# Tuning an antibody against a DUF3168 domain-containing protein

The starting design is an antibody Fv whose loops sit across a helix and nearby segments of a DUF3168 domain-containing protein.

Target: MIGAELQKAIFSALTADPALCDGRVYDNPPDDAQRLAATGAAWPYLAIGDDQVVDDGNTCSDGWEAFADIHVWSRALPRSKIEAKTLIAAVVERLSLLSTVDGFDVLVAALETSRTFRDPDGITEHGVVTMRFLLDPA

Starting design: VH: QVQLQESGPGLVKPSQTLSLTCSFSGFSFSASLTSVGWIRQPSGKGLEWLAHIYSNDIKAYNPSLKSRLTISKDTSKNQVSLKITSVTAADTAVYFCAHRVYLPIGLEYWGQGTLVTVSS VL: DIQMTQSTSSLSASVGDRVTITCRASQSIDDYLNWYQQKPGKAVKLLIYYADNLESGVPSRFSGSGSGTDYTLTISSLQQEDFATYFCQQALNLPYTFGQGTKLEIK

Structure prediction before any mutation:
């Protein structure tokens, strides 16, 4: 299934040495205490959101267009905004270089949108990166 | 103190390979997210990013030039090298190396640049 | 590729003037905008990163502002040493691209 293979490739890219966030990259993030216990820190971390896959049948009957959201969570006051923005750019750079998804050739891997927000708690910075992929069957 | 210095051939003939070396001191290239990159400036023109290499050998290239570029490092010598194949007069420029401390905050430390002229 | 445009290639100004240099991106870059100063015979100097953060050792007369696609570098009271060429750069998406530069000259 193209969605599952894309998520695996994204995970591999974000955790390749040196792993972003010391390997705190999740598809379903555990809570603060669990992250702290497992890795020695609760922040920062990345969450891979659900992907959106659209058949690109208009111009190529076997091509796929996919969108994937990557969430960045930072709590490094007074510099949480800088940390979050740095991680966003690192995510964009790594995923823009993605060339391998099992069973597919990656034709395009590019940034679609990026935004950062301060959470209402005043201490947590949240980033959202949307990446666009064009994939053909290998 | 962080220092970078470029060295290169000065003059290269068309169709040959241009080889550049960046020698640096004052930072550890073994640190995570540390990178060294190459930027060039043709005479009287703007700056063009060419490539970056990280301490773990991950590389990024300008797509318009990727087929002609090779970046590499030698951590034991504190050096980063760039090769540009099949050069033309369009490759005549001042070449800078620069260090990025926080990827991708910006290019915090630059060398003074080295002029390379492509001429028959 | 994200194109960076500095609509003014050259400015003339006097010591003590307030100077504003503008930069426009072809798409939103979410404050991933750096400013650099270039003088002949000297290393390029990072002034501002992430749109409005002053690099360590840069005088407080320099400031950055803007959002989305439109960004500015301001020098509040121009000094003799500030006559140079200024470049913006986006740091959001590969390839990282620069504006063509704005040369600030003595009037």
């Amino acid at each position: 299934m193209i969605g599952a293979e894309l998520q695996k490739a994204i995970f591999s890219a974000l955790t390749a040495d040196p792993a972003l966030c010391d390997g705190r990259v999740y598809d379903n993030p555990p809570d603060d205490a669990q992250r702290l216990a497992a890795t020695g820190a609760a922040w920062p971390y990345l969450a891979i959101g659900d992907d959106q896959v659209v058949d690109d049948g208009n111009t190529c009957s076997d091509g796929w267009e996919a969108f994937a959201d990557i969430h960045v969570w930072s709590r490094a006051l007074p510099r949480s905004k800088i940390e979050a923005k740095t991680l966003i750019a690192a995510v964009v750079e790594r995923l823009s270089l993605l060339s391998t998804v099992d069973g597919f050739d990656v034709l395009v891997a590019a940034l679609e949108t990026s935004r950062t927000f301060r959470d209402p708690d005043g201490i947590t910075e949240h980033g959202v990166v949307t990446m666009r992929f064009l994939l053909d069957p290998a | 103190q962080v220092q970078l210095q470029e060295s290169g051939p000065g003059l290269v003939k068309p169709s040959q390979t241009l080889s550049l070396t960046c020698s640096f001191s004052g930072f550890s290239f073994s640190a995570s997210l540390t990178s060294v990159g190459w930027i060039r400036q043709p005479s009287g023109k703007g700056l063009e990013w060419l490539a970056h290499i990280y301490s773990n050998d991950i590389k990024a290239y300008n797509p318009s030039l990727k087929s002609r570029l090779t970046i590499s490092k030698d951590t034991s010598k504190n050096q980063v090298s760039l090769k540009i194949t099949s050069v033309t007069a369009a490759d005549t420029a001042v070449y800078f190396c620069a260090h990025r401390v926080y990827l991708p905050i910006g290019l915090e430390y630059w060398g003074q640049g080295t002029l390379v002229t492509v001429s028959s | 590729d994200i194109q960076m445009t500095q609509s003014t290639s050259s400015l003339s100004a006097s010591v003590g003037d307030r100077v504003t240099i503008t930069c426009r991106a072809s798409q939103s870059i979410d404050d991933y905008l750096n400013w650099y100063q270039q003088k002949p015979g000297k290393a390029v100097k990072l002034l501002i990163y992430y749109a409005d953060n002053l690099e360590s050792g840069v005088p407080s007369r320099f400031s950055g502002s803007g959002s989305g696609t439109d960004y500015t570098l301001t020098i509040s009271s121009l000094q003799q040493e500030d006559f140079a060429t200024y470049f913006c750069q986006q740091a959001l998406n590969l390839p990282y691209t620069f504006g063509q530069g704005t040369k600030l000259e003595i009037k």

H: and L: mark the binder's heavy and light chains, and target residues have no prefix. Numbering is sequential along each chain.

At the center, the target's E93 forms a salt bridge with H:R100 and hydrogen bonds with H:Y54 and L:Y96. L:D30 and L:Y32 hold K85, while light-chain CDR3 covers L97 and L111. All structures and effects here come from a computer model's assessment of the interface, not from experiments.

## H:V36I + L:N93I

Problem: H:V36 has no steady target contact, and L:N93 rests against L111. What does isoleucine do at both sites?

Solution: The candidate ranks better and becomes the baseline. L:I93 still meets L111, H:I36 stays off the target, and H:I105 replaces H:P104 against A89. A nonpolar neighbor plausibly suits L111, though either swap could be responsible.

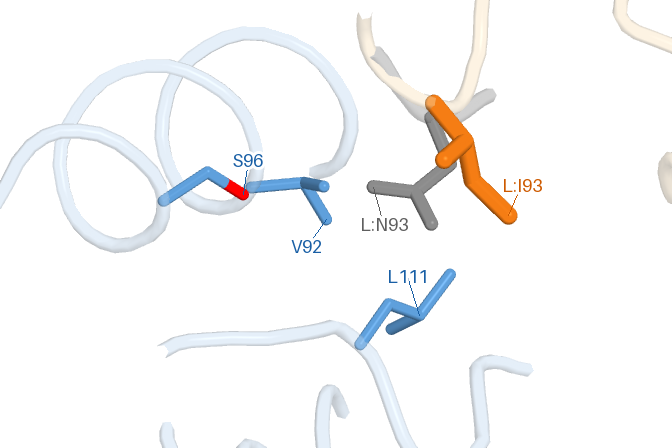
L:N93I near V92, S96 and L111, with the old side chain gray, the new one orange and target residues blue. Throughout, dashed lines are the polar contacts of just the one model drawn; the text counts only contacts that most of the models share.

## H:R100I + H:Y102L + L:Y50H

Problem: H:R100 pairs with E93, H:Y102 hydrogen-bonds to T86 and E93, and L:Y50 lies against I82, K85 and T86. How do smaller side chains fare?

Solution: Computed binding goes down sharply, and the baseline stays. The model cannot place this candidate reliably. Removing two of E93's partners is a likely cause.

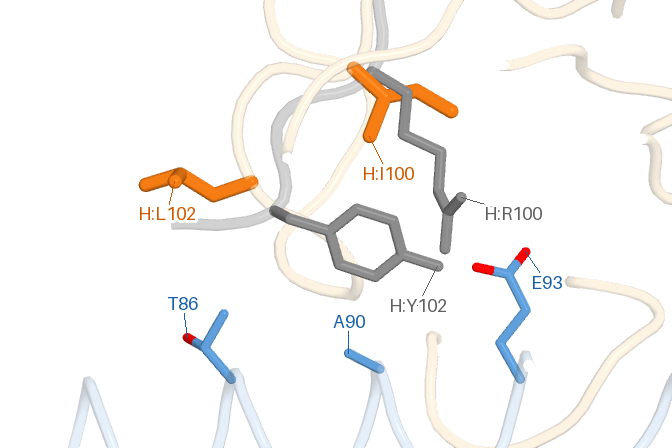
H:Y102L and H:R100I laid onto the baseline's pose, beside T86, A90 and E93.

## H:Y54R + H:N56D + H:Y102G

Problem: Both tyrosines hydrogen-bond to E93, and H:N56 bonds to the backbone of D17. What happens with two new charges and a glycine?

Solution: The predicted effect is strongly negative, so the swaps are dropped. No trustworthy pose emerges. E93 may miss its tyrosine partners, but this candidate cannot separate the three changes.

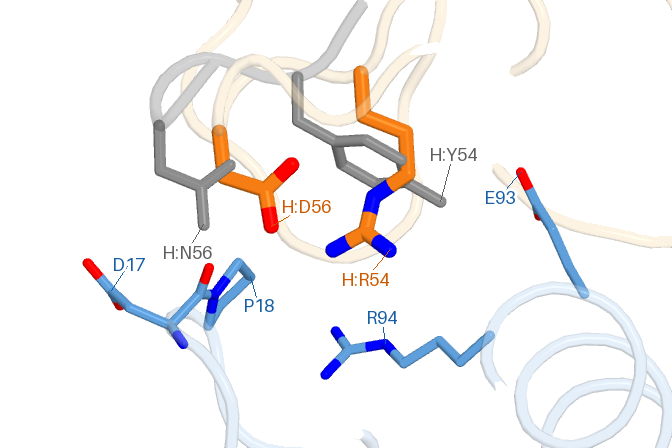
H:N56D and H:Y54R with D17, P18, E93 and R94.

## H:H52E + L:Y49V

Problem: H:H52 hydrogen-bonds to E93, while the framework residue L:Y49 bonds to R79 and touches I82. How do glutamate and valine compare?

Solution: They rank far worse and are set aside. The binding geometry is uncertain, but an acid beside E93 would probably repel it, and valine lacks tyrosine's reach.

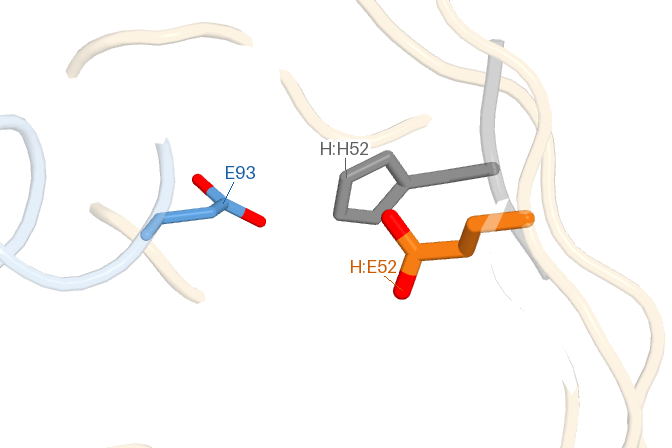
H:H52E beside E93.

## H:N56D

Problem: H:N56 leans on D17 and hydrogen-bonds to its backbone. What does aspartate do on its own?

Solution: This swap is predicted to improve binding and joins the baseline. H:D56 still touches D17 but loses the hydrogen bond, and H:A60 leaves L97. Those contacts do not explain the gain, although attraction to nearby R94 might.

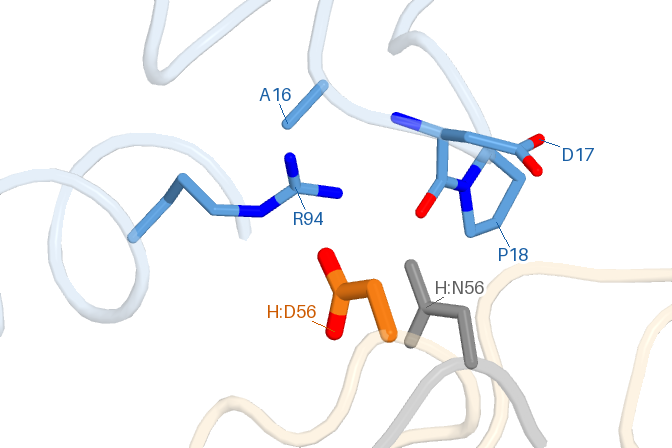
H:N56D among A16, D17, P18 and R94.

## H:Y54L + H:V101I + L:Y96R

Problem: H:Y54 and L:Y96 both press against E93 and hydrogen-bond to it, while H:V101 makes no lasting contact. What if aliphatic side chains and an arginine take over?

Solution: The candidate underperforms badly in silico and is discarded. L:R96 forms a salt bridge with E93, H:L54 only grazes it, and H:I101 stays clear. An extra charge pair apparently cannot replace two fitted tyrosines.

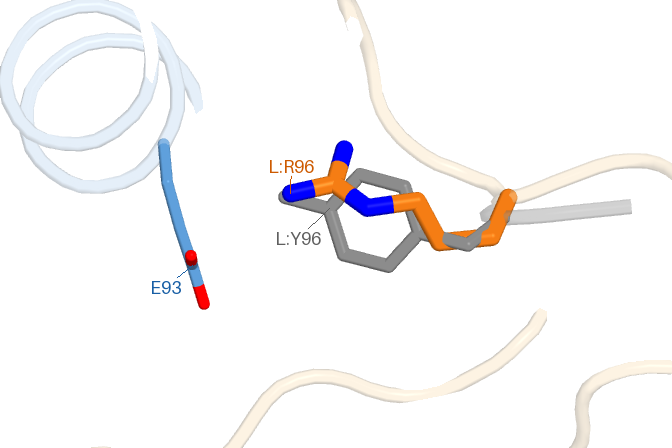
L:Y96R next to E93.

## H:R100H + L:L92I

Problem: H:R100 supplies the salt bridge to E93, and L:L92 touches L111. What follows from histidine and a leucine isomer?

Solution: Computed binding falls steeply, leaving the baseline unchanged. The model finds no convincing arrangement. Shorter, mostly neutral histidine probably cannot sustain the salt bridge, though L:L92I may also contribute.

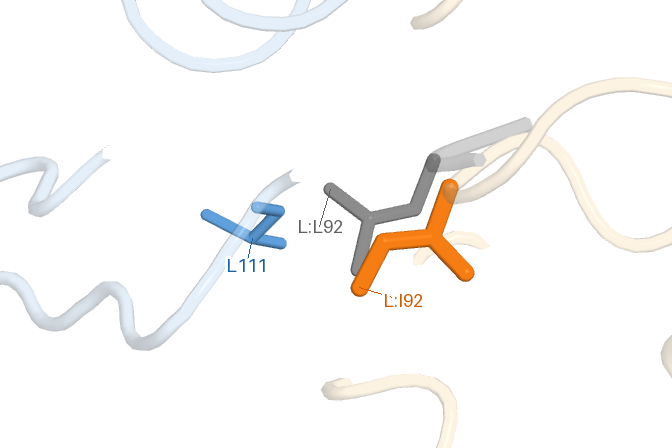
L:L92I laid onto the baseline's pose, beside L111.

## H:S55G + H:I58L + H:Y102G

Problem: H:S55 has no regular target partner, H:I58 brushes R94, and H:Y102 now rests on T86. What do two glycines and a leucine change?

Solution: The candidate outperforms the baseline in silico and replaces it. Neither glycine holds the target, but H:L58 settles against R94 and L97. R94 also gains contact with H:L33 and the backbone of H:S32, and H:Y54 reaches L97. Closer packing here seems to outweigh the lost bond between H:H52 and E93, though no single swap can take the credit.

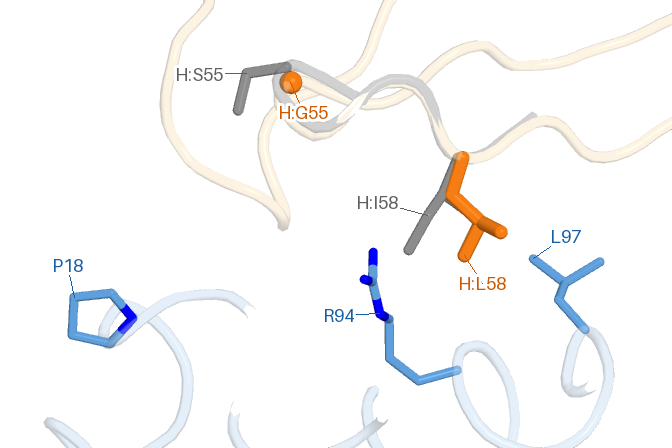
H:I58L and H:S55G with P18, R94 and L97.

## L:Y49E

Problem: L:Y49 now only skims I82. Does a glutamate here matter?

Solution: The swap is predicted to impair binding and is not kept. L:E49 finds no stable partner. Neighboring light-chain tyrosines gain contacts, but H:S32 and H:L33 release R94, and H:Y54 leaves L97. A change at the edge may therefore shift the whole binder.

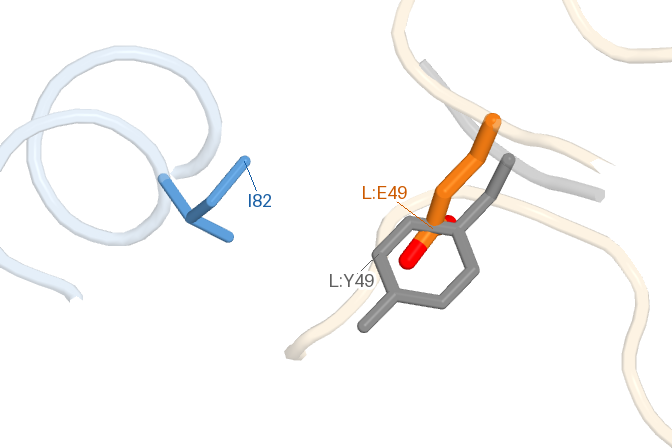
L:Y49E near I82.

## H:L33H + H:P104Y

Problem: H:L33 nestles against L20 and R94, and H:P104 covers A89 and A90. How do aromatic rings fare here?

Solution: The pair ranks worse, so the baseline holds. H:H33 touches P18 and L20 and bonds to the A19 backbone, while H:Y104 hardly reaches T86. R94 loses its salt bridge to H:D56 and its bond to H:S32. The new loop contacts probably fail to repay those lost on the helix.

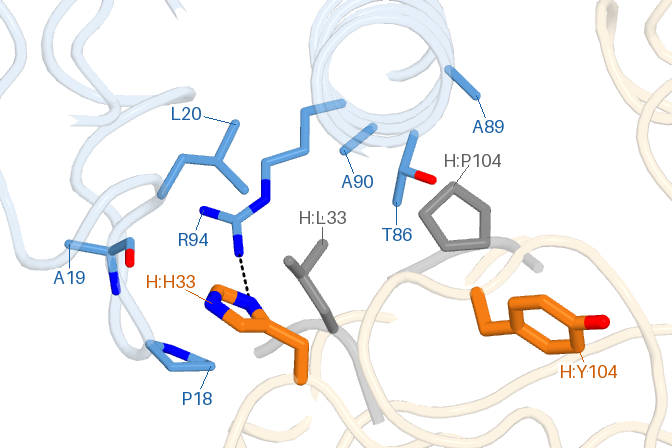
H:L33H and H:P104Y with P18, A19, L20, T86, A89, A90 and R94.

## H:D56S + L:Y32K

Problem: H:D56 pairs with R94, while L:Y32 lies over K85 and A89 and bonds to the K85 backbone. What comes of removing an acid and adding a base?

Solution: The predicted effect is large and negative, and neither swap stays. H:S56 bonds to the D17 backbone instead of R94, and L:K32 puts positive charge beside K85. Lost attraction and added repulsion could both contribute.

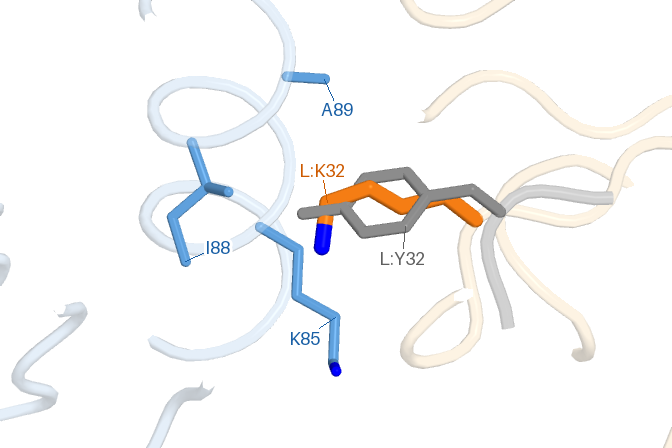
L:Y32K with K85, I88 and A89.

## H:Y54Q + L:L94N

Problem: H:Y54 hydrogen-bonds to E93, and both it and L:L94 touch L97. How does the site respond to two amides?

Solution: This candidate ranks far below the baseline and is dropped. Its placement is unreliable, but polar amides are likely a poor cover for hydrophobic L97.

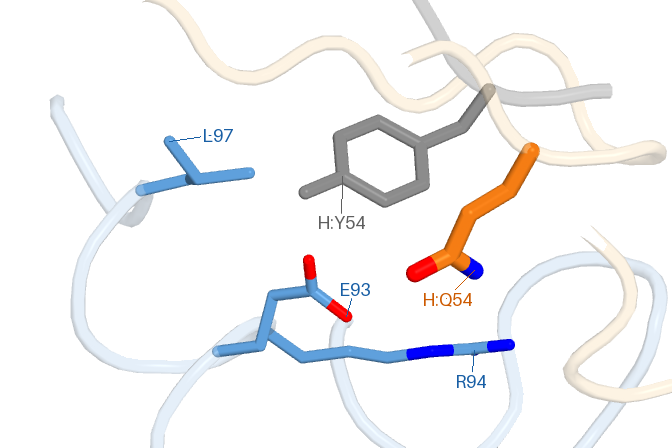
H:Y54Q near E93, R94 and L97.

## L:Y50N

Problem: L:Y50 sits against K85 and T86. What does the smaller asparagine do?

Solution: Computed binding is essentially unchanged, and the baseline keeps its tyrosine. L:N50 touches I82 and K85, and L:Y49 closes in on I82. That adjustment may make up for the missing ring.

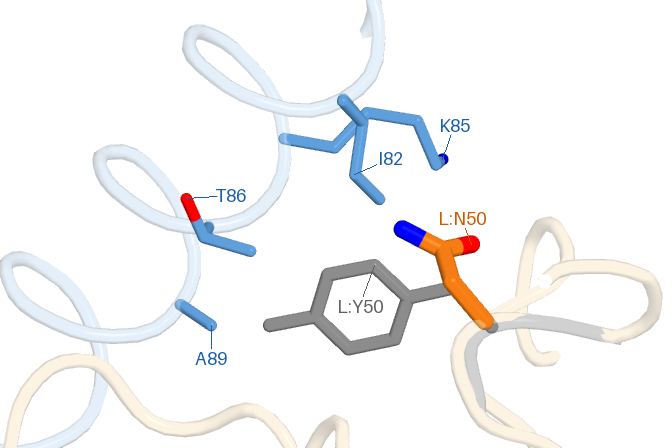
L:Y50N among I82, K85, T86 and A89.

## H:L33Q + H:Y54W + L:L94V

Problem: H:L33 contacts L20 and R94, H:Y54 bonds to E93 and touches L97, and L:L94 also meets L97. What do glutamine, tryptophan and valine bring?

Solution: The candidate underperforms in silico and is not adopted. H:Q33 turns to P18, H:W54 keeps the packing without the hydrogen bond, and L:V94 leaves L97, just brushing E93 and S96. H:S32 and H:L58 also lose R94, suggesting a looser hold on the helix.

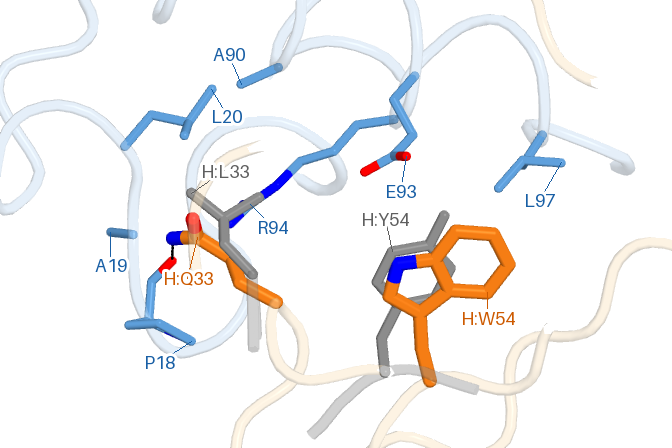
H:L33Q and H:Y54W with P18, A19, L20, A90, E93, R94 and L97.

## What this target wants from a binder

The best design carries H:V36I + H:S55G + H:N56D + H:I58L + H:Y102G + L:N93I. It ranks far better than the start, and its interface is predicted with confidence.

Final design: VH: QVQLQESGPGLVKPSQTLSLTCSFSGFSFSASLTSIGWIRQPSGKGLEWLAHIYGDDLKAYNPSLKSRLTISKDTSKNQVSLKITSVTAADTAVYFCAHRVGLPIGLEYWGQGTLVTVSS VL: DIQMTQSTSSLSASVGDRVTITCRASQSIDDYLNWYQQKPGKAVKLLIYYADNLESGVPSRFSGSGSGTDYTLTISSLQQEDFATYFCQQALILPYTFGQGTKLEIK

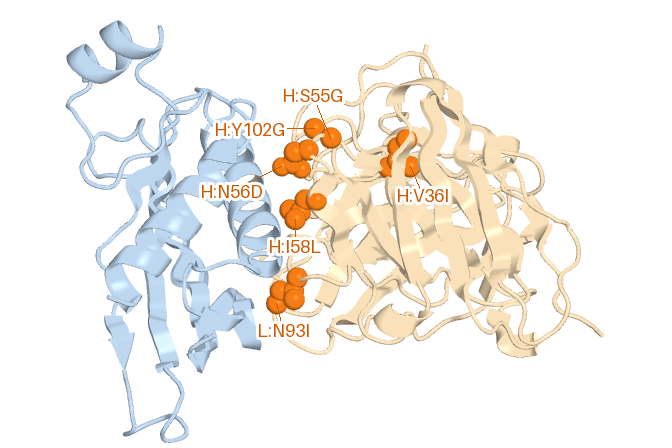
The final complex, with the target pale blue, the binder pale orange and side chains that differ from the start as orange spheres.

The predictions favor surrounding E93 with an arginine, H:R100, and hydrogen-bonding tyrosines, H:Y54 and L:Y96. Acids suit the flanking positive charges, with H:D56 facing R94 and L:D30 facing K85 beside the ring of L:Y32. Nonpolar side chains complete the fit: H:L33 and H:L58 along R94, L:L94 on L97, compact H:P104 over A89 and A90, and L:L92 and L:I93 on L111.

H:Y102 and L:Y50 appear replaceable in the right setting. The predictions argue against removing E93's arginine or its two central tyrosines, placing like charges beside E93 or K85, putting glutamate at L:Y49, or making the cover over R94 and L97 more polar. Most swaps come in groups, so these preferences are firmer for patches than for single residues.